Substitutions in a nanobody directed at a CPXCG motif protein

A loop tryptophan was the most distinctive residue of the site on the target, a CPXCG motif-containing cysteine-rich protein from Gammaproteobacteria. The binder was a nanobody of 123 residues.

The target sequence was: MEQIERDFYARDAEDQQAFLTQTWCNECMEADLGMKEPREYEVDGVIYIEGQCVKCSAPVFTEIADEDTDGDWDDEA

The starting nanobody sequence was: AVQLQASGGGFVQPGGSLRLSCAASGFSDDIKLMGWFRQAPGKEREFVSAIFLYIGGLYYADSVKGRFTISRDNSKNTVYLQMNSLRAEDTATYYCAAFEGKGRFNTDYSVYWGQGTQVTVSS

All structures and outcomes were computed rather than measured, so each statement about binding is a prediction. Numbering ran sequentially along each chain, without an antibody scheme.

At the start, the tryptophan, target W24, lay against binder L33, F37, F47, F52, Y59 and F99. The binder's CDR2 loop formed backbone hydrogen bonds with target E63 and A65, while its I55 rested on A18 and F19 of a target helix.

The first design was F52Y+Y54R+L58I, all in CDR2. Binder F52 had contacted target Q22, T23 and W24, Y54 had only grazed the target, and L58 had lain against target E63 and A65. Prediction placed it above the starting sequence, and it became the parent sequence. Y52 gave up target W24 but hydrogen-bonded to target D32 and the T23 backbone, R54 formed a salt bridge with target D75, and I58 kept the leucine's contacts. Binder R104 lost its backbone hydrogen bond to target Q22. The added hydroxyl and positive charge plausibly suited this acidic target, although neither was tested alone.

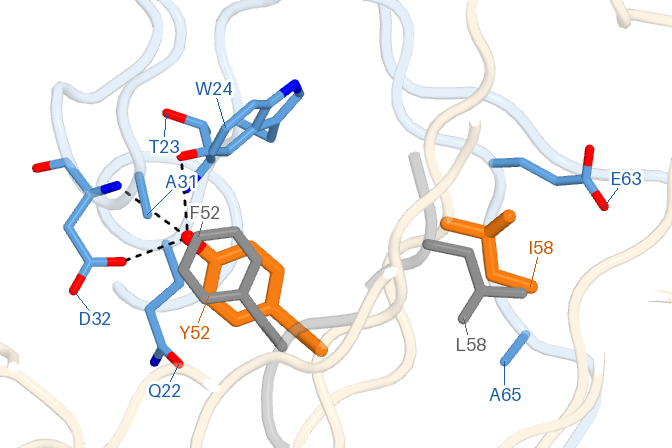
F52Y and L58I are shown with target T23, D32, E63 and A65, with old side chains gray, new ones orange and target residues blue. Dashes in these pictures mark polar contacts in a single prediction; some don't hold up in repeat predictions, and the text doesn't count them.

In Y59K+R104H, binder Y59 had packed against target T23, W24, F61 and T62 and hydrogen-bonded to T62, while R104 in CDR3 had paired with target E14. Here the substitutions sharply lowered predicted binding. The binder could not be placed reliably, so contacts gave no explanation, although lysine would poorly replace a broad aromatic face.

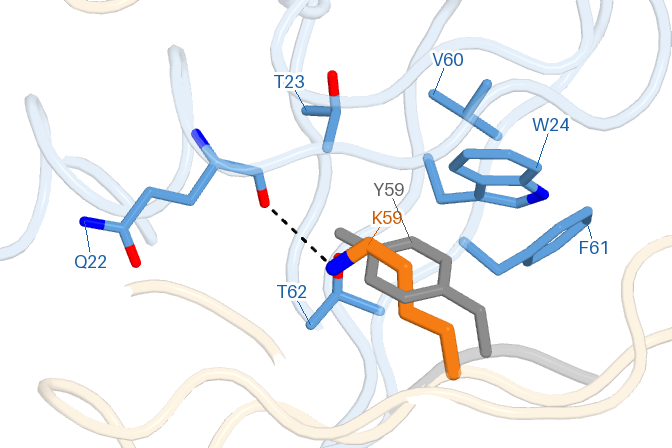
Y59K is shown with target T23, W24, F61 and T62.

Y59W+F99L+R104Y altered the same positions along with binder F99, which had rested on target W24 and A31. The resulting nanobody was predicted to bind far more loosely than the parent sequence. Its pose was uncertain. Tryptophan may have been too bulky at position 59, but either accompanying substitution could have been responsible.

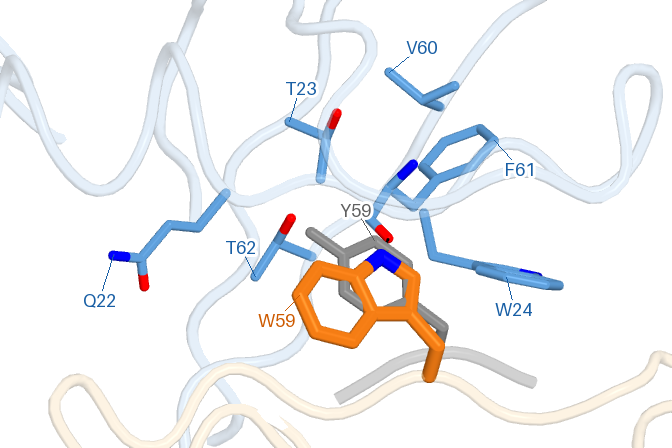
Y59W is shown beside target W24, F61 and T62.

G57R+F99H replaced binder G57, which had skimmed target T62 and E63, and the F99 ring beside target W24. The computed result was a large setback, with no dependable pose to inspect. Arginine might have crowded the target strand, and histidine offered the tryptophan a more polar neighbour.

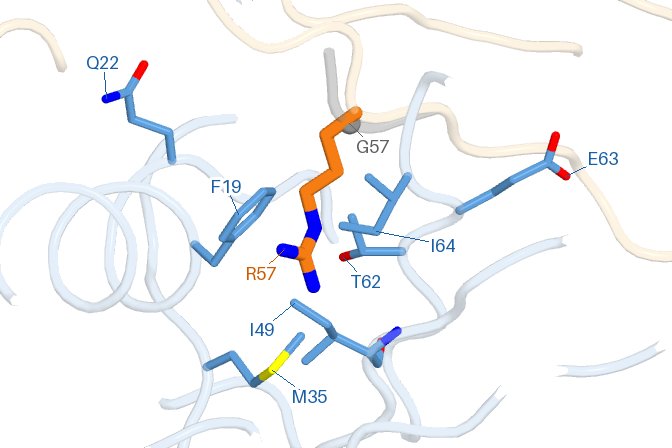
G57R, laid onto the earlier design's pose, is shown with target F19, T62 and E63.

In G57A+N106P, both original residues had made only glancing contact, binder G57 with target T62 and E63, and binder N106 with target D32. Taking on the pair improved predicted binding, and this design became the parent sequence. A57 now packed against target F19 and binder I55 reached target Q22, although binder R104 lost its salt bridge. P106 remained peripheral. The methyl group probably filled a small hydrophobic space, and proline may have stiffened CDR3, but their effects were not separated.

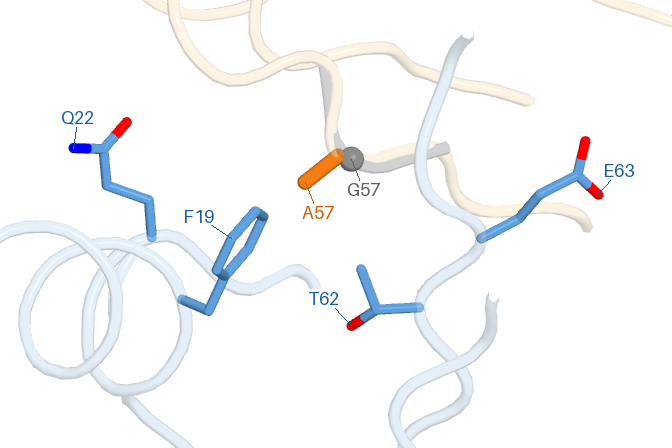
G57A is shown with target F19, Q22, T62 and E63.

M34S+R54K+Y59I changed binder M34, which had no stable contact, R54, now paired with target D74, and Y59, which now also hydrogen-bonded to the target Q22 backbone. Modelled binding deteriorated. I59 kept only target W24, and K54 formed no salt bridge. New packing of binder S34, A24 and F27 against target W73 apparently did not compensate.

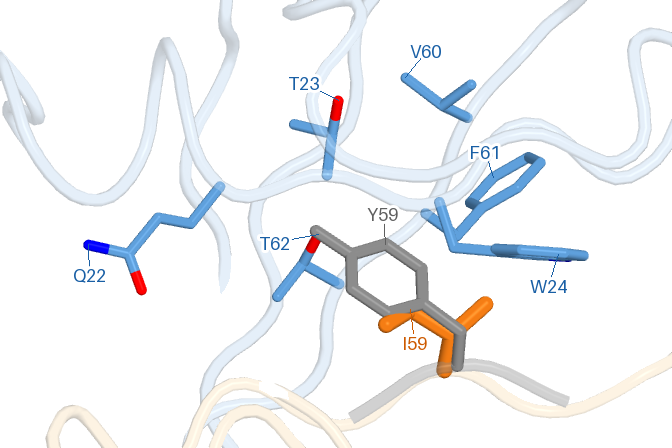
Y59I is shown with target Q22, W24, F61 and T62.

Before L53E+G56V+F99I, binder L53 had lain on target W73, G56 had shared a backbone hydrogen bond with target A65, and F99 had met target W24 and A31. The calculation put this design far below the parent sequence. V56 kept the bond, but E53 lost contact and I99 merely brushed target A31. Binder A57 also left target F19, and binder Y60 and Y109 lost hydrogen bonds. Reduced hydrophobic packing at both target tryptophans was a likely contributor.

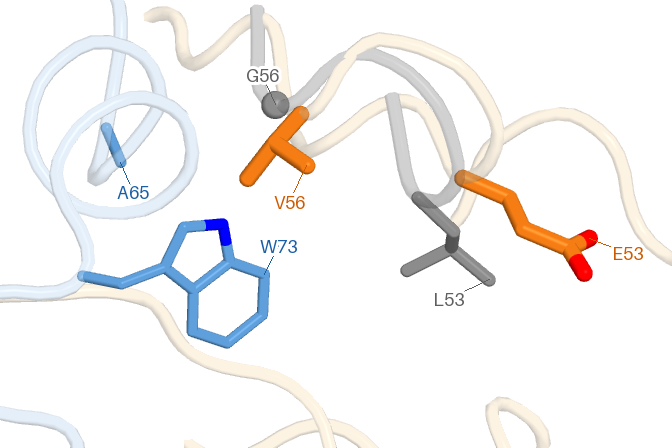
G56V and L53E are shown with target A65 and W73.

I51F+I55F+Y59S involved binder I51, without a steady partner, I55, against target A18, F19 and Q22, and Y59, spanning target W24 and the nearby strand. Here predicted binding fell steeply. F51 reached target A65 and F55 stayed on the helix, but S59 retained only target W24, and binder A57 lost target F19. Serine was presumably too short to span the surface that tyrosine had covered.

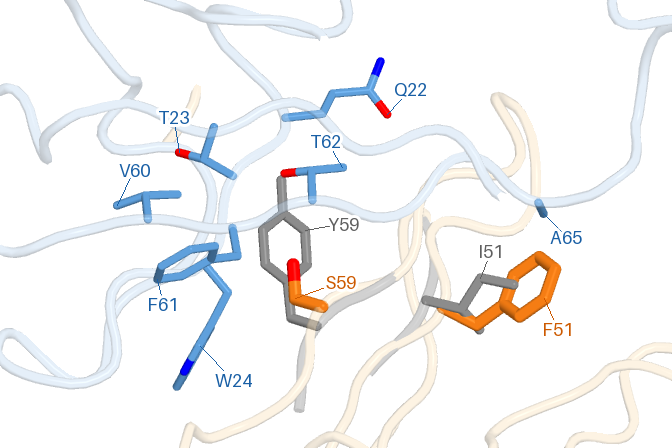
Y59S and I51F are shown with target W24, F61, T62 and A65.

R54Y+I55G+I58V replaced the binder side chains facing target D74, the target helix, and target E63 and A65, respectively. This nanobody was expected to be a much looser binder than the parent sequence. Y54 traded the salt bridge for contacts with target D72 and W73, G55 scarcely reached the helix, and V58 kept target E63 but lost A65. Trimming both isoleucines probably cost more than new packing around target W73 returned.

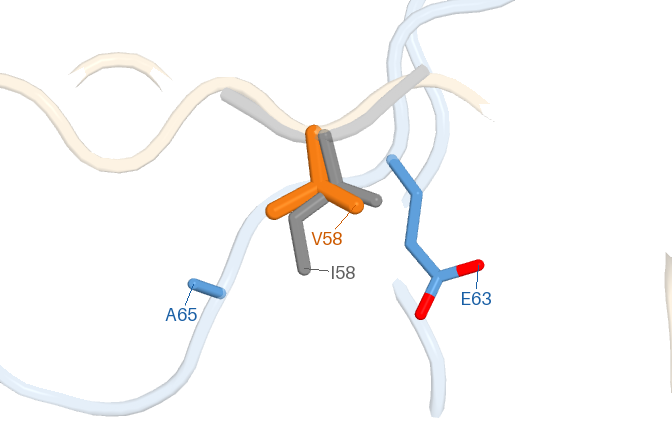
I58V is shown with target E63 and A65.

In L33W+I55V+Y109W, binder L33 had grazed target W24 and A31, I55 had touched the target helix and Q22, and Y109 had packed against target A31 and bonded to its backbone. The prediction amounted to a setback. W33 gained nothing, V55 lost target Q22, and W109 disengaged. Framework residues F37 and F47 both lost target M29, suggesting that the larger rings disturbed the binder's seating.

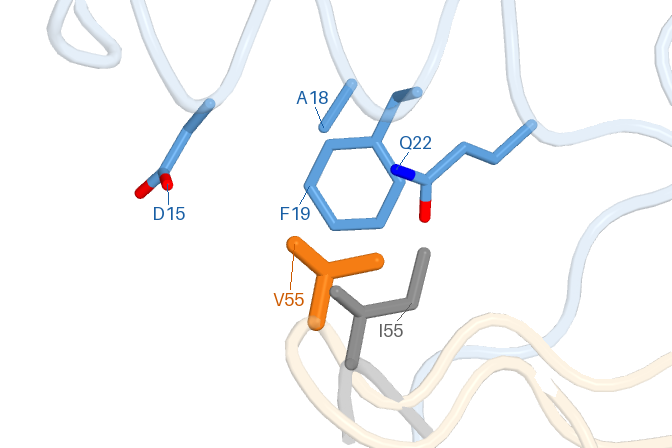
I55V is shown with target A18, F19 and Q22.

Y52N+P106N+Y109T replaced binder Y52, bonded to target T23 and D32, P106, at the edge of target D32, and Y109, bonded to target A31. Adopting these substitutions brought a large predicted loss of binding. The pose shifted, with N52 bonding to target Q22, N106 still marginal and T109 out of steady contact. Binder Y59 lost its packing on target F61 and its bond to T62, so the replaced tyrosines may have helped orient the whole interface.

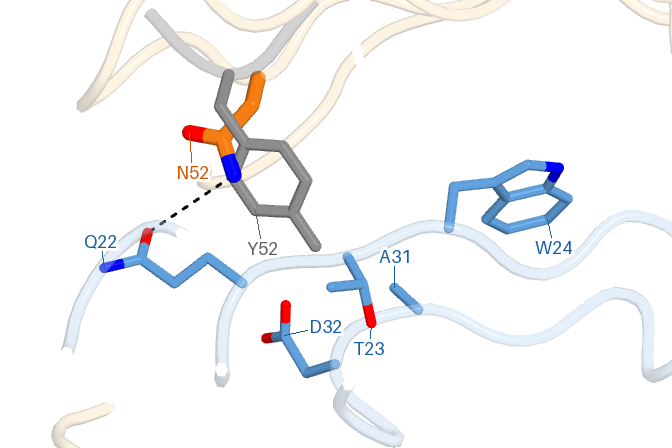
Y52N is shown with target Q22, T23 and D32.

F27W+Y52F+G56L changed binder F27, which had no lasting contact, Y52, bonded to target T23 and D32, and G56, bonded to target A65. Computed binding weakened. W27 found no partner, and F52 kept its packing without the hydrogen bonds. L56 held the backbone bond and reached target E67, but binder A57 lost target F19. This was consistent with a useful hydroxyl at position 52, though it did not isolate that effect.

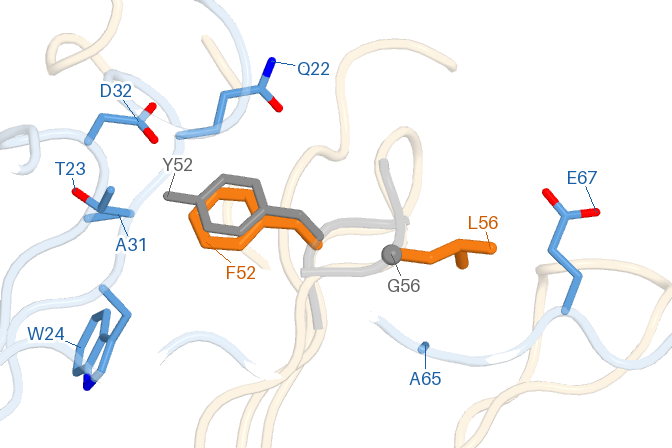
Y52F and G56L are shown with target T23, D32, A65 and E67.

I51W+G56A enlarged binder I51, previously unengaged, and G56, the backbone partner of target A65. Prediction ranked it far beneath the parent sequence. W51 packed against target A65 and the backbone bond survived, yet binder A57 again left target F19. That loss accompanied every replacement at positions 51 and 56, hinting that added bulk reshaped CDR2, although the contacts hardly explained so large a decline.

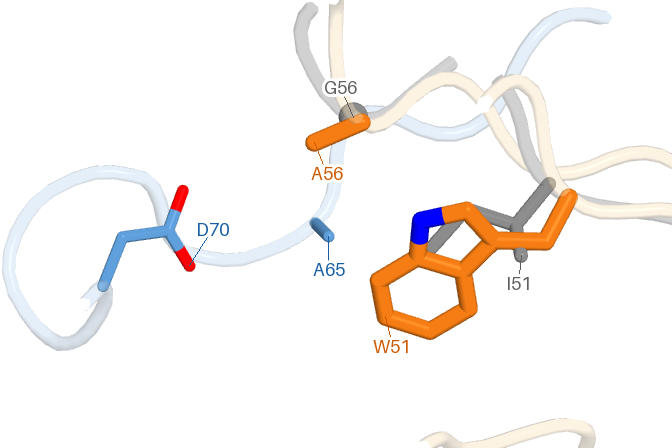
G56A and I51W are shown with target A65 and D70.

In D29S+K32F+T107G, binder D29 had lacked a stable contact, whereas binder K32 had formed a salt bridge with target D32 and T107 had packed against it. Here predicted binding held about steady, and the parent sequence was retained. F32 packed against the aspartate, G107 scarcely reached it, and binder F99 lost target A31. The salt bridge seemed replaceable, perhaps because ring packing or removal of the binder's acidic D29 offset its loss.

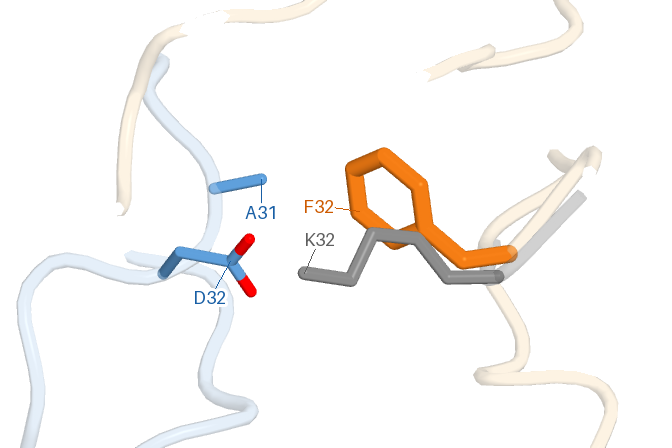
K32F is shown with target A31 and D32.

L53D+P106L replaced binder L53, on target W73, and P106, which had brushed target D32. The resulting binder was predicted to hold the target far less tightly than the parent sequence did. L106 gained packing against target T21 and D32, but D53 lost contact, as glutamate had. A carboxylate was probably ill suited to a tryptophan flanked by acidic residues, though losing proline may also have mattered.

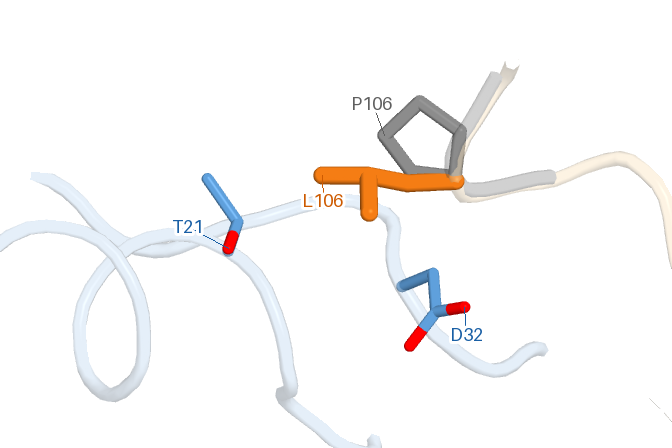
P106L is shown with target T21 and D32.

A57V+P106E altered binder A57, against target F19, and P106, near target D32. The modelled outcome was a setback. V57 kept target F19 and added T62, while E106 stayed marginal, so the contacts did not explain the result. Valine may have overfilled the space, or glutamate may have been repelled by the target aspartate.

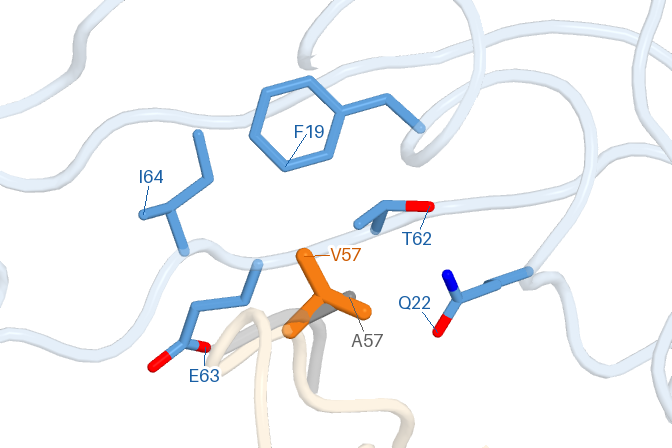
A57V is shown with target F19 and T62.

Y52W+A57M+I58Q changed the binder residues facing target T23 and D32, target F19, and target E63 and A65, respectively. Introducing them caused a large loss of predicted binding. The nanobody took a different pose, with W52 against target Y48, F61 and E63, M57 against target Y48, and Q58 without its backbone bond. The original arrangement probably could not accommodate the larger side chains.

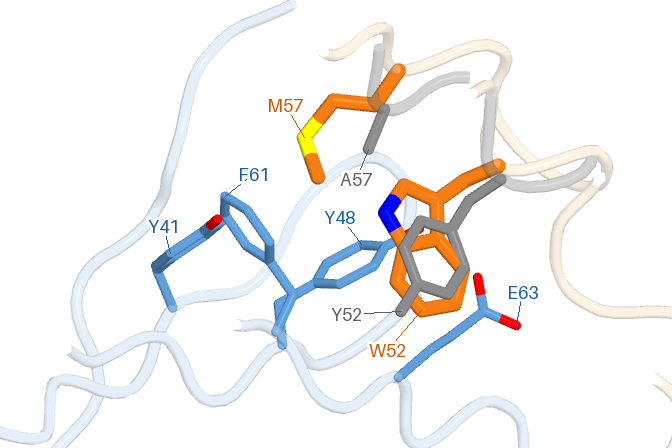
Y52W and A57M are shown with target Y48, F61 and E63, with the old binder laid onto the new pose.

In D30S+K32Y+L53W, binder D30 had no regular partner, K32 had paired with target D32, and L53 had touched target W73. Predicted binding declined. Y32 packed against and hydrogen-bonded to the aspartate, but W53 made no stable contact, and binder F37 and F47 lost target M29 and N26, respectively. Position 53 thus appeared to depend on fit as well as hydrophobicity.

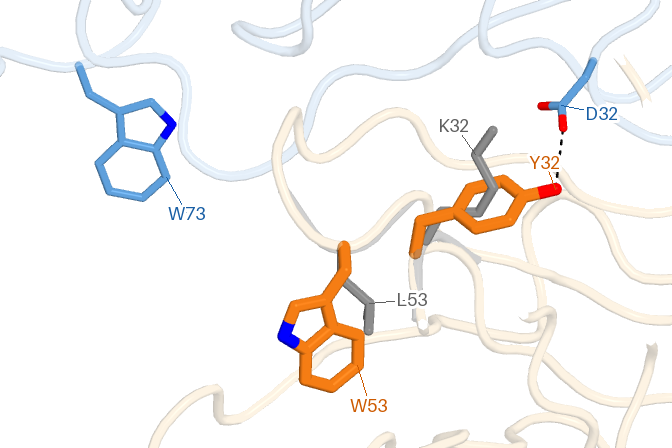
K32Y and L53W are shown with target D32 and W73.

The best design overall carried F52Y+Y54R+G57A+L58I+N106P. It was predicted to bind far better than the starting nanobody, through a confidently modelled interface.

Its sequence was: AVQLQASGGGFVQPGGSLRLSCAASGFSDDIKLMGWFRQAPGKEREFVSAIYLRIGAIYYADSVKGRFTISRDNSKNTVYLQMNSLRAEDTATYYCAAFEGKGRFPTDYSVYWGQGTQVTVSS

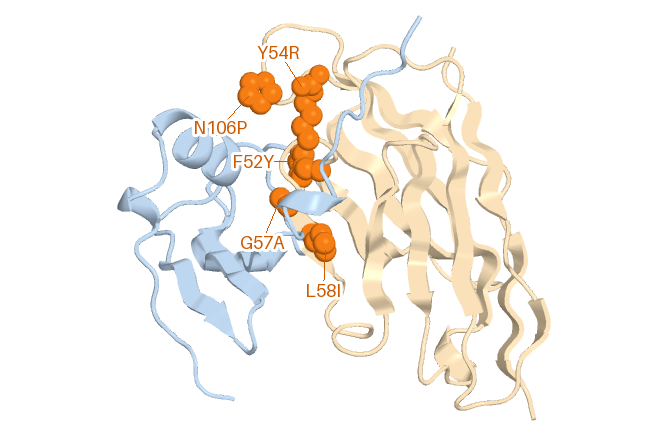
The whole final complex is shown with the target pale blue, the binder pale orange and side chains that differ from the start as orange spheres.

The predictions favoured an interface carried largely by the binder's CDR2, although every design combined substitutions and individual preferences remained inferences. Tyrosine suited binder positions 52 and 59, joining ring packing to hydrogen bonds with target T23 and D32, and with target Q22 and T62, respectively. Medium aliphatic side chains suited positions 53, 55 and 58, facing target W73, the helix and the strand. Arginine at 54 met the target's acidic tail, while glycine at 56 and alanine at 57 allowed a close approach to target A65 and F19.

Outside CDR2, the predictions favoured keeping binder F37, F47 and F99 around target W24, Y109 against target A31, and possibly proline at 106, whereas binder position 32 tolerated phenylalanine. They argued against acidic residues at binder position 53, added bulk at 51, 56 or 57, shortening I55, and replacing the aromatic residues at 52, 59, 99 or 109.